Reading the interface of a minibinder against an Actinomycetes protein

The target is an unannotated protein from an Actinomycetes bacterium, possibly just one domain of it: MTTHEPMAEHTKSSGVPTRPRRPQVRGEQARELLIEATITLLRAHPFDEVTTRRISAATGLNVSVIVRNFGTVHQLLRACCERLVHGALARTGQIGNLAIFLDPDVVLRNRLLAWMIGEGYDPNQESLAQQQTMHHLVEQFHSANPVSEHAARIWMLFITTTLAGYTLFGELSGITAEDFNDIGRLAFAFRDRLPAVADELGL

The starting design is a 78-residue minibinder: MSEEEEEKAQMVLNNIAFTALRKGKISEEAAKAIRRVFKRHGVEVSDSPYENMLAIFELANKDPEALKELAEEYLAEI

Predicted complex (target, then binder):
């Protein structure tokens, strides 16, 4: 009775791909559906209208699925923020292209984070996974430039924080498109001199 | 295209995007330029200005000629 060797697939995860499973999506599929539907709503509606009820209606997944996969709506929104910036990087290919700071999804991500903080989200409780994009950008800059990892991190914090200000406060600041372009030219000239400046400052 | 030409074309895209951020909508001149570039490159124009802005960012990054064409079309409109 050796014909039974193929029962190696004791496949609790491969449960049932048959027809009625569509209402019951798996955890990773549920996370992806929730993120994508939430981003779609965020692009189209005021943030305070993107509720768990509206997300549930858009996906056909009840609120308990959101809680099971993310814990809180804020954690779902934070995952959306990471997805938005990842998509923008795929479109532009790198942070060194100033246009990424004007990418509609980057603008949306910055506005969403600011709104979440105002709603009580505590960024000091973030895990490393929630900051993976920043860590990748620092590593990428460090590998491409003859500066310490610390100097690379400080540069990334400087440029990303500074340019987020334009996406949040541009109408109040009076900054023109010409000003934004000149700020970019200044930033790139400074980037090119960063090794010498970092050496002088001991970074 | 030369580094100078690419930089100038990039500045036009930045101007289009910054103006849209400031005004809350894409200018008519930019929208016309985007539609013409999309037509040349076989990109379907969306009813969503947001989606068109995402698409032009993607096209211009992947195809320097599309970036150049966008700048030329926009400058001809203003």
């Amino acid at each position: 009775m050796t014909t039974h060797e193929p029962m190696a697939e004791h496949t609790k995860s491969s449960g049932v791909p048959t027809r009625p499973r569509r209402p019951q999506v798996r955890g990773e599929q549920a996370r992806e559906l929730l993120i994508e539907a939430t981003i779609t709503l965020l692009r189209a509606h005021p943030f305070d209208e993107v509720t768990t009820r509206r997300i549930s209606a858009a996906t056909g997944l009840n609120v308990s699925v959101i809680v099971r996969n993310f814990g809180t709506v804020h954690q779902l929104l934070r995952a959306c923020c990471e997805r938005l910036v990842h998509g923008a990087l795929a479109r532009t290919g790198q942070i060194g292209n100033l246009a990424i700071f004007l990418d509609p999804d980057v603008v949306l991500r910055n506005r969403l984070l600011a709104w979440m903080i105002g709603e009580g989200y505590d960024p000091n409780q973030e895990s490393l996974a929630q900051q993976q994009t920043m860590h990748h950008l620092v590593e990428q800059f460090h590998s491409a430039n003859p500066v310490s990892e610390h100097a690379a991190r400080i540069w990334m914090l400087f440029i990303t924080t500074t340019l987020a200000g334009y996406t949040l406060f541009g109408e109040l600041s009076g900054i023109t498109a010409e000003d934004f372009n000149d700020i970019g030219r200044l930033a790139f000239a400074f980037r090119d001199r960063l090794p010498a400046v970092a050496d002088e400052l001991g970074l | 295209m030369s580094e100078e030409e690419e930089e100038k074309a990039q500045m036009v895209l930045n101007n289009i995007a910054f103006t849209a951020l400031r005004k809350g909508k894409i200018s008519e001149e930019a929208a016309k330029a985007i539609r013409r570039v999309f037509k040349r490159h076989g990109v379907e124009v969306s009813d969503s200005p947001y989606e068109n802005m995402l698409a032009i960012f993607e096209l211009a990054n992947k195809d320097p000629e599309a970036l150049k064409e966008l700048a030329e079309e926009y400058l001809a409109e203003i």

The site is mostly helical. Binder helix 1 lies against target Leu102 and the stretch from Ile175 to Asn181, while helix 3 meets target Arg43 and the stretch from Arg91 to Asp105. Below, Arg43 and all residues numbered 90 or higher are the target's, and the rest are the binder's. Every structure and binding outcome here is computed, with nothing measured. Each variant is made from the best design so far, called the parent, and compared with it.

The first change is M53L, in helix 3, where Met53 only grazes target Pro104. The predicted grip on the target loosens, so the parent stays. The variant cannot be placed reliably on the target, which leaves no contacts to explain the loss.

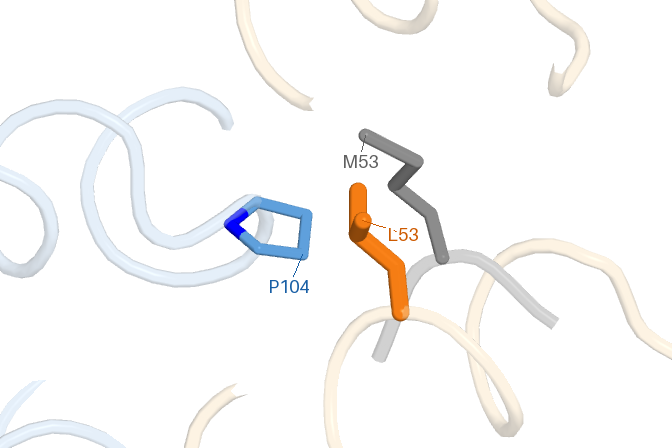
M53L beside target Pro104, with the old side chain gray, the new one orange and target residues blue. Only one of the repeated predictions is pictured each time, with dashes for its possible hydrogen bonds; the text counts only contacts that most of the models share.

N15K/Y50F alters both contact helices. Asn15 rests on target Ala177 and hydrogen-bonds to Asn181; Tyr50 lies against Arg43 and Pro104, hydrogen-bonding to the Asp105 side chain and the backbone of Pro104 and Asp105. Modelled binding is far weaker than in the parent, and no dependable pose emerges. Losing the tyrosine hydroxyl is a plausible cause, but this pair cannot separate the changes.

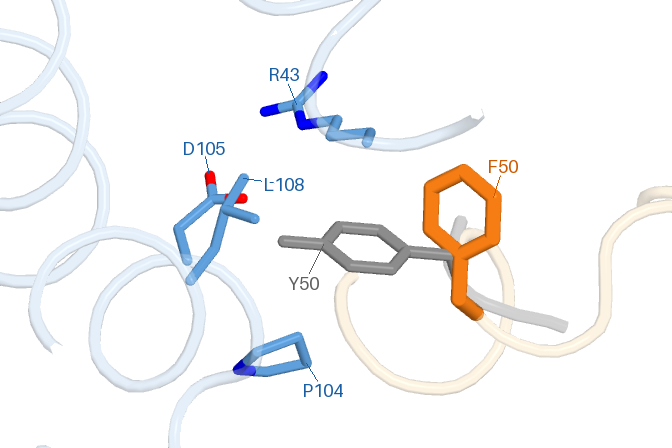
Y50F, laid onto the parent's pose, with target Arg43, Pro104, Asp105 and Leu108.

R22Q replaces a helix 1 arginine that hydrogen-bonds to the backbone of target Ile175. This variant is expected to surpass the parent in binding, and it becomes the new parent. Gln22 keeps the bond, while Gln10 gains contact with target Ile95 and Asn61 bonds to the backbone of Ala90 and Gly93. The shorter, neutral side chain may let the binder settle better elsewhere.

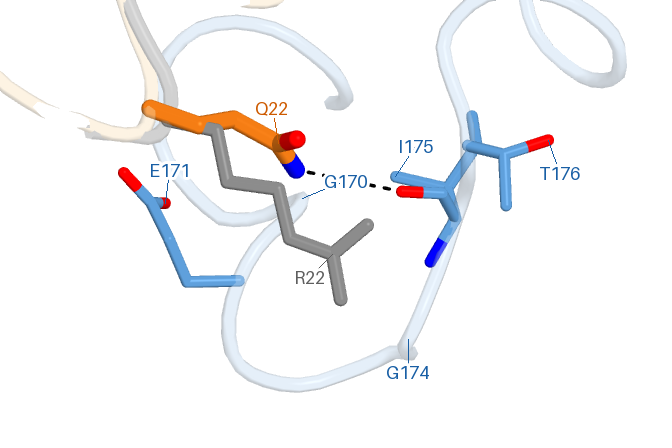
R22Q with target Gly170, Glu171, Gly174, Ile175 and Thr176.

N15K/I26F changes Asn15, still against target Ala177 and Asn181, and Ile26, a loop residue with no lasting target contact. The predicted grip tightens, and both changes carry forward. Lys15 keeps Ala177 and trades the Asn181 bond for a salt bridge to Glu178. Phe18 gains target Tyr166 and Leu21 shifts onto Leu102 and Pro104, although Gln22 loses its backbone bond. Phe26 finds no steady partner but could act through the binder's fold, so neither change gets sole credit.

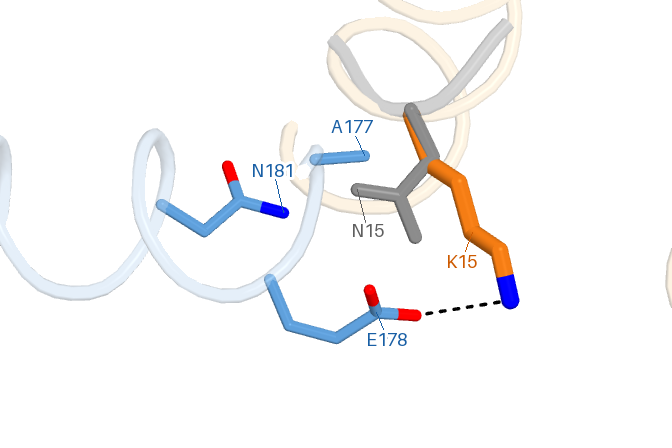
N15K with target Ala177, Glu178 and Asn181.

F18M swaps out a helix 1 ring nestled among target Leu102, Tyr166, Ile175, Thr176, Ala177 and Phe180. Computed binding is weaker than in the parent. Met18 reaches most of the same residues but misses Ile175, and Met11 loses its backbone bond to target Asn181. A flexible chain probably fills this largely hydrophobic pocket less well than a broad, rigid ring.

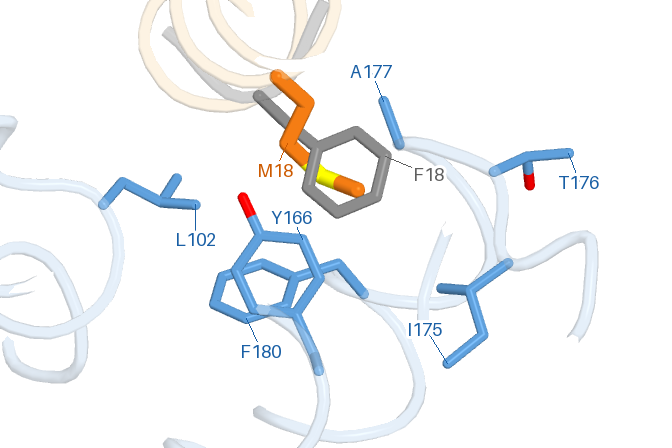
F18M among target Leu102, Tyr166, Ile175, Thr176, Ala177 and Phe180.

N14Q/Q22F changes Asn14, which touches target Leu102 and hydrogen-bonds to Asn181, and Gln22, now just brushing Tyr166 and Glu171. The variant is expected to fall short of the parent. Phe22 settles against Gly170, Glu171 and Ile175, and Gln14 keeps Leu102, but the bonds to Asn181 from position 14 and the Met11 backbone disappear. Glutamine may be too long for that arrangement, or the new ring may displace the helix.

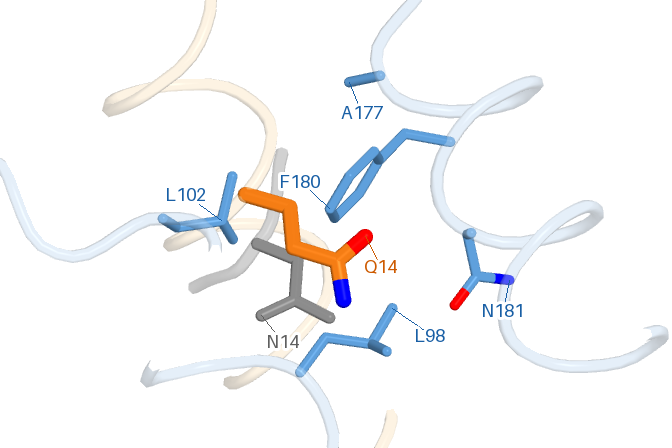
N14Q with target Leu98, Leu102, Ala177, Phe180 and Asn181.

L13V/T19F also sits in helix 1, where Leu13 leans on target Ile95 and Thr19 skims Ala177. The modelled grip loosens. Neither new side chain holds a steady target contact, and helix 3 loses contacts too, including Ala60 with Ile95 and the Glu58 salt bridge to Arg91. Valine is probably too short to reach Ile95, and the added ring offers no visible compensation.

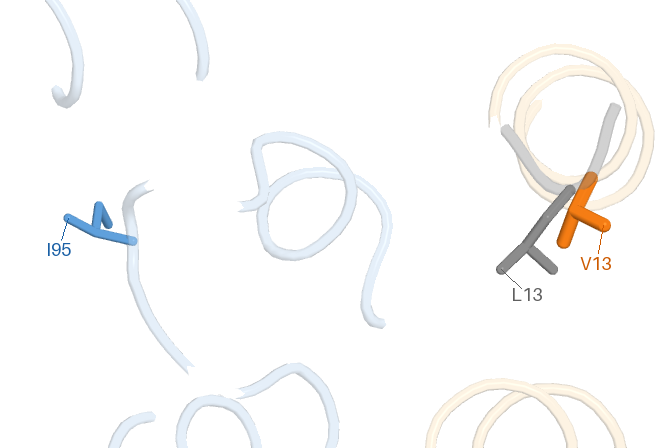
L13V beside target Ile95.

Y50T/F57M replaces two helix 3 aromatics: Tyr50, bonded to target Pro104 and Asp105, and Phe57, spread across Arg91, Thr92, Ile95, Ala99 and Leu102 through Pro104. Predicted binding is far weaker than in the parent. Thr50 hardly reaches Pro104, and Met57 retains only Ala99, Leu102 and Asp103. Hydrogen bonds and broad packing vanish together, so either change could account for much of the loss.

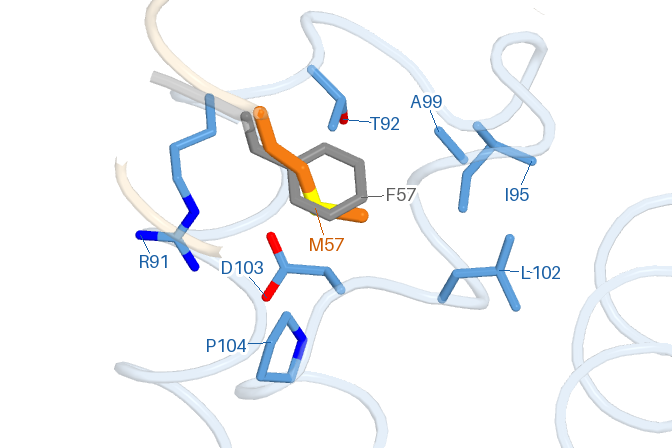
F57M with target Arg91, Thr92, Ile95, Ala99 and Leu102 through Pro104.

N14A/Y50H changes two hydrogen-bonding residues, Asn14 at target Asn181 and Tyr50 at Pro104 and Asp105. The variant is expected to bind less well than the parent. Ala14 keeps Leu102 but has no polar side chain for Asn181. His50 contacts Arg43, Pro104 and Leu108 and still bonds to the Asp105 side chain, though not to the backbone. Histidine looks like only a partial substitute for tyrosine.

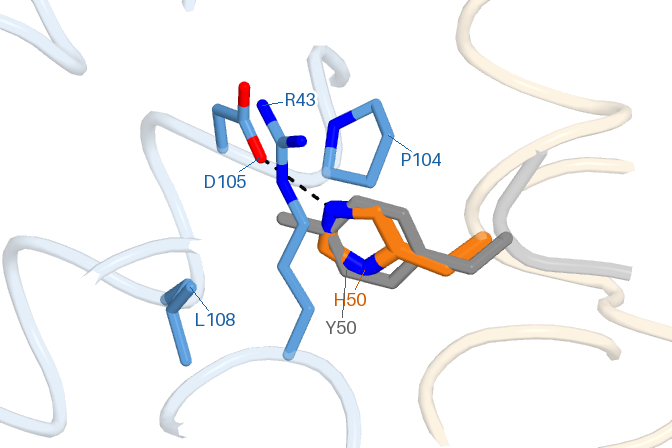
Y50H with target Arg43, Pro104, Asp105 and Leu108.

K15N/N61D reverts Lys15, the partner of target Glu178, and changes Asn61 in helix 3, which bonds to the backbone of Ala90, Gly93 and Gln94. The computed grip loosens sharply. Asn15 regains its Asn181 bond, but Asp61 merely touches Arg91. Asparagine's amide can donate hydrogen bonds to backbone carbonyls and aspartate's carboxylate cannot, which probably contributes, although the salt bridge goes too.

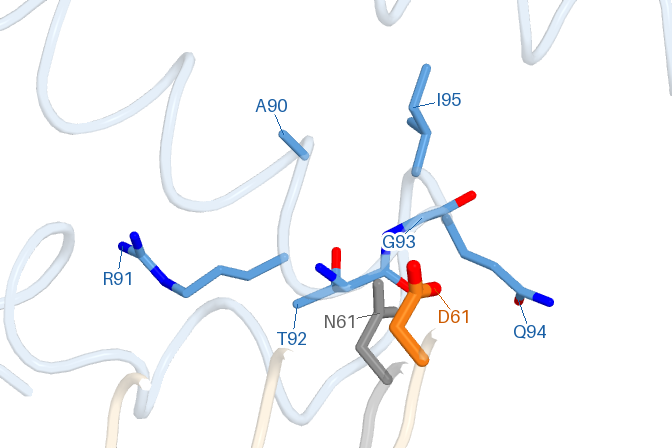
N61D with target Ala90 through Ile95.

N14L/K15N changes the neighbours that bond to target Asn181 and pair with Glu178, respectively. Modelled binding is weaker than in the parent. Leu14 lies against Leu98, Ala99 and Leu102, Asn15 makes only glancing contact, and Phe18 loses Tyr166. The extra hydrophobic contact, even with a new salt bridge from Glu7 to target Arg191, apparently cannot repay what is lost around Asn181.

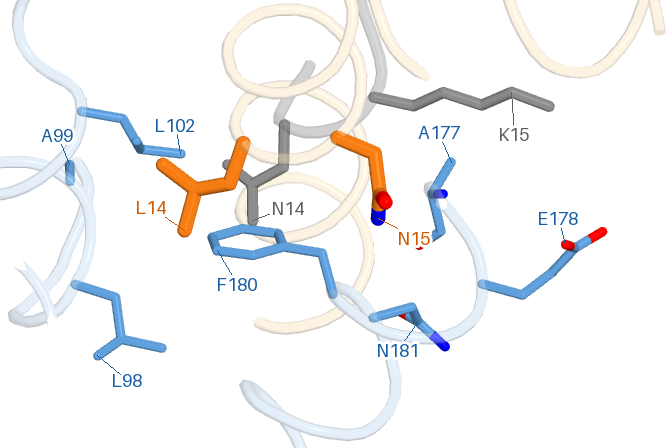
N14L/K15N with target Leu98, Ala99, Leu102, Ala177, Glu178, Phe180 and Asn181.

Q10R/L54E changes Gln10, which touches target Ile95 and bonds to its backbone, and Leu54, which lies against Arg91 and Pro104. The variant is expected to fall far short of the parent. Arg10 moves to Asn97. Glu54 forms salt bridges with Arg43 and Arg91 but sits near the like-charged Asp105, while Tyr50 loses its bonds to the target backbone and Glu58 its bridge to Arg91. The new acid may disrupt an existing polar network.

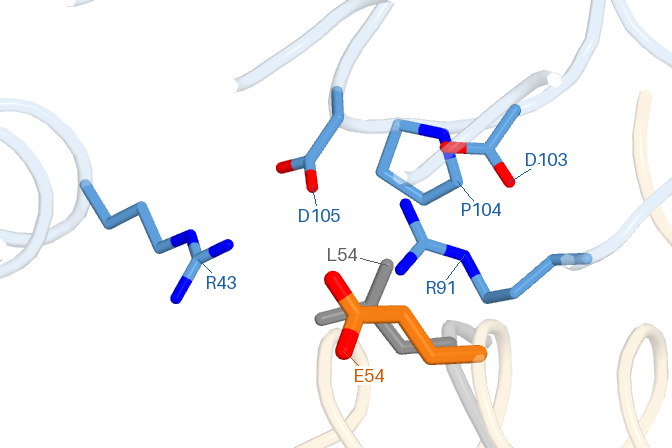
L54E with target Arg43, Arg91, Asp103, Pro104 and Asp105.

Y50F alone removes just the hydroxyl from the tyrosine bonded to target Pro104 and Asp105. The predicted grip loosens greatly, and the binder has no reliable placement. Since the ring is retained, this points to the hydroxyl and its hydrogen bonds as an anchor. It could also explain the earlier N15K/Y50F result.

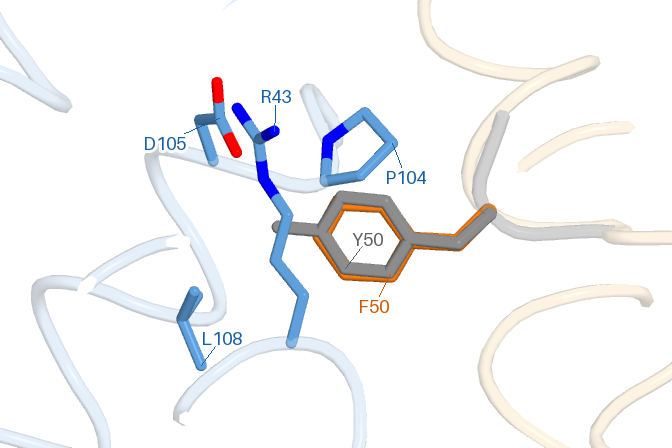
Y50F with target Arg43, Pro104, Asp105 and Leu108.

E6Q/F18P changes Glu6, in passing contact with target Gln94, and Phe18, in the pocket between Leu102 and Phe180. Computed binding is far weaker than in the parent. Gln6 has no steady partner, Pro18 only grazes Tyr166, and the binder shifts, pulling Asn14 off Leu102 and Asn181. Proline is the likelier cause, since it both vacates the pocket and tends to break helices.

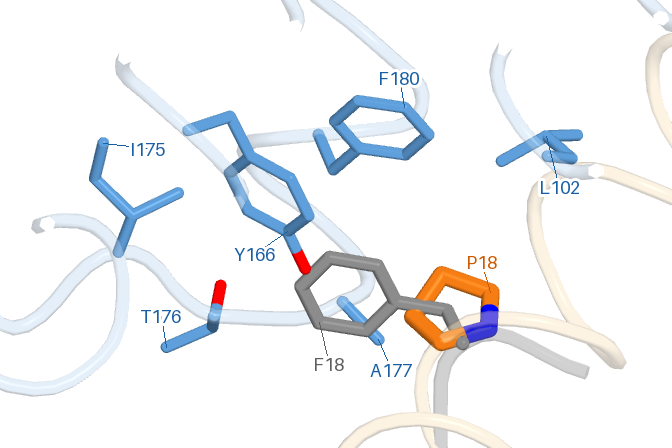
F18P among target Leu102, Tyr166, Ile175, Thr176, Ala177 and Phe180.

Q10E/M53L changes Gln10, bonded to the backbone of target Ile95, and Met53, which now rests on Pro104. The variant is expected to outdo the parent in binding, and both changes are kept. Glu10 stays against Ile95 and hydrogen-bonds to Asn97 instead, while Leu53 keeps Pro104. M53L alone hurt the starting design, so either Glu10 outweighs it or leucine fits better after the intervening changes.

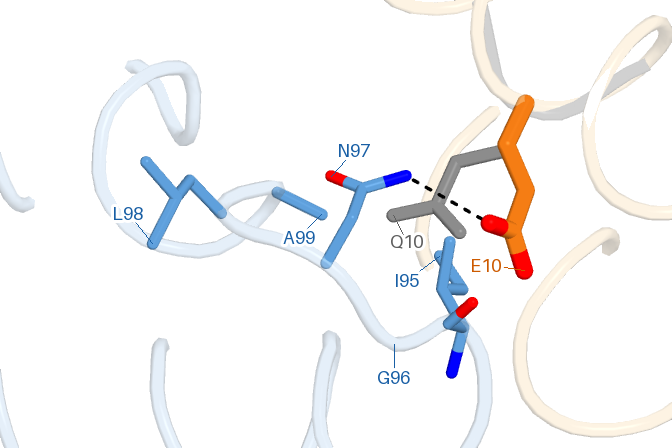
Q10E with target Ile95 through Ala99.

K15A trims the lysine that touches target Ala177 and pairs with Glu178. The predicted grip is about the same, and the parent keeps Lys15. Ala15 only brushes Ala177 and Asn181, and Leu13 slips off Ile95. The salt bridge seems to add little, as is common for exposed charge pairs, which casts more suspicion on Asp61 in K15N/N61D.

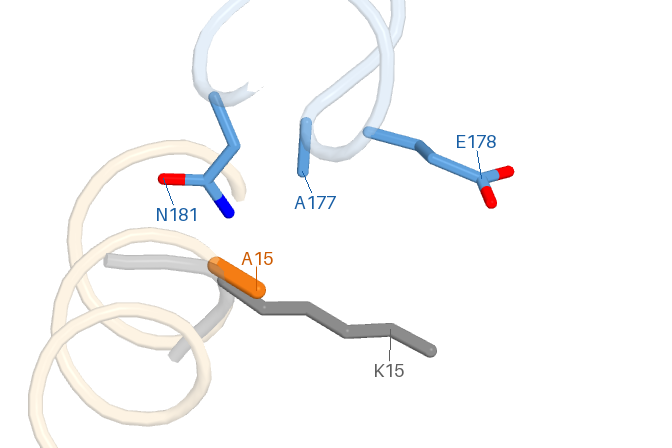
K15A with target Ala177, Glu178 and Asn181.

L21N/N61T changes Leu21, set against target Leu102, Pro104 and Val107, and Asn61, bonded to the backbone of Ala90, Gly93 and Gln94. Modelled binding is weaker than in the parent. Asn21 keeps Val107 and bonds to the Leu102 backbone and, through its own backbone, to Arg111. Thr61 bonds only to the Arg91 backbone. These bonds probably cannot replace leucine's hydrophobic cover and the reach of Asn61.

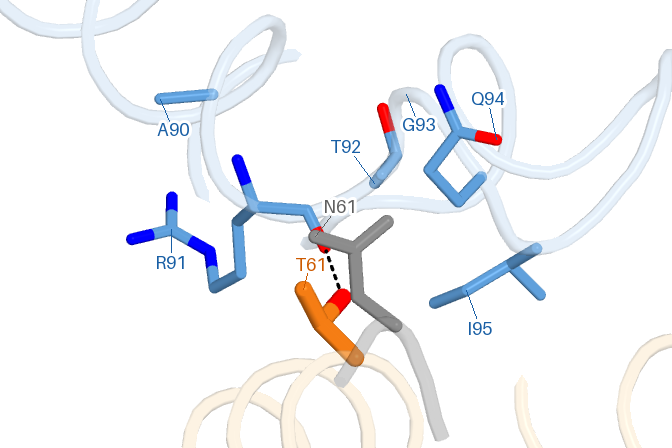
N61T with target Ala90 through Ile95.

L53N/F57M changes Leu53, on target Pro104, and Phe57, which spans the surface from Arg91 to Pro104. Expected binding falls far below the parent's. Asn53 still touches Pro104, but Met57 keeps only Arg91, Thr92 and Leu102, and extra bonds from Asn61 to the target backbone do not compensate. Both variants containing F57M fare badly, which suggests the ring matters, though neither isolates it.

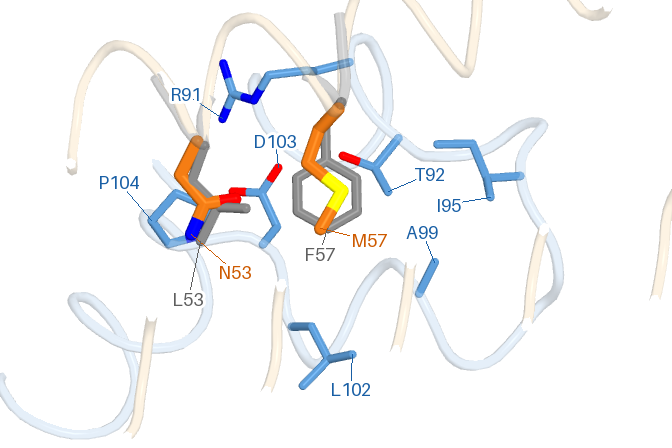
L53N/F57M with target Arg91, Thr92, Ile95, Ala99 and Leu102 through Pro104.

The best design overall carries Q10E/N15K/R22Q/I26F/M53L and is predicted to bind far better than the start: MSEEEEEKAEMVLNKIAFTALQKGKFSEEAAKAIRRVFKRHGVEVSDSPYENLLAIFELANKDPEALKELAEEYLAEI

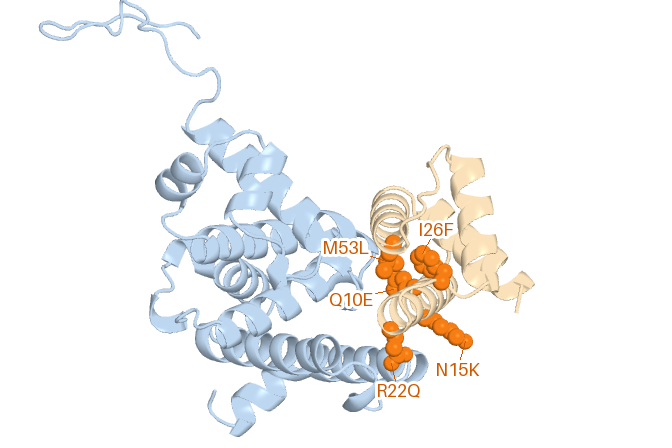
The final complex, with the target pale blue, the binder pale orange and side chains that differ from the start as orange spheres.

On binder helix 3, the predictions favor tyrosine at 50, with its hydroxyl bonding to target Pro104 and Asp105. On helix 1 they favor phenylalanine at 18, filling the pocket lined by Leu102, Tyr166, Ile175 and Phe180. Single changes support both. Paired changes suggest keeping a broad aromatic at 57, asparagine at 14 for target Asn181, asparagine at 61 for the backbone around Gly93, and leucines at 13, 21 and 54 for the surface around Ile95, Leu102 and Pro104.

There is more room at the edges. Glutamine is favored over arginine at 22, position 15 accepts lysine or alanine, and Glu10 with Leu53 is favored as a pair, while the contribution of Phe26 remains unresolved. The predictions argue against proline in the middle of helix 1, acids at 54 or 61, and giving up the aromatic anchors or well-placed hydrogen bonds for extra salt bridges or hydrophobic contact.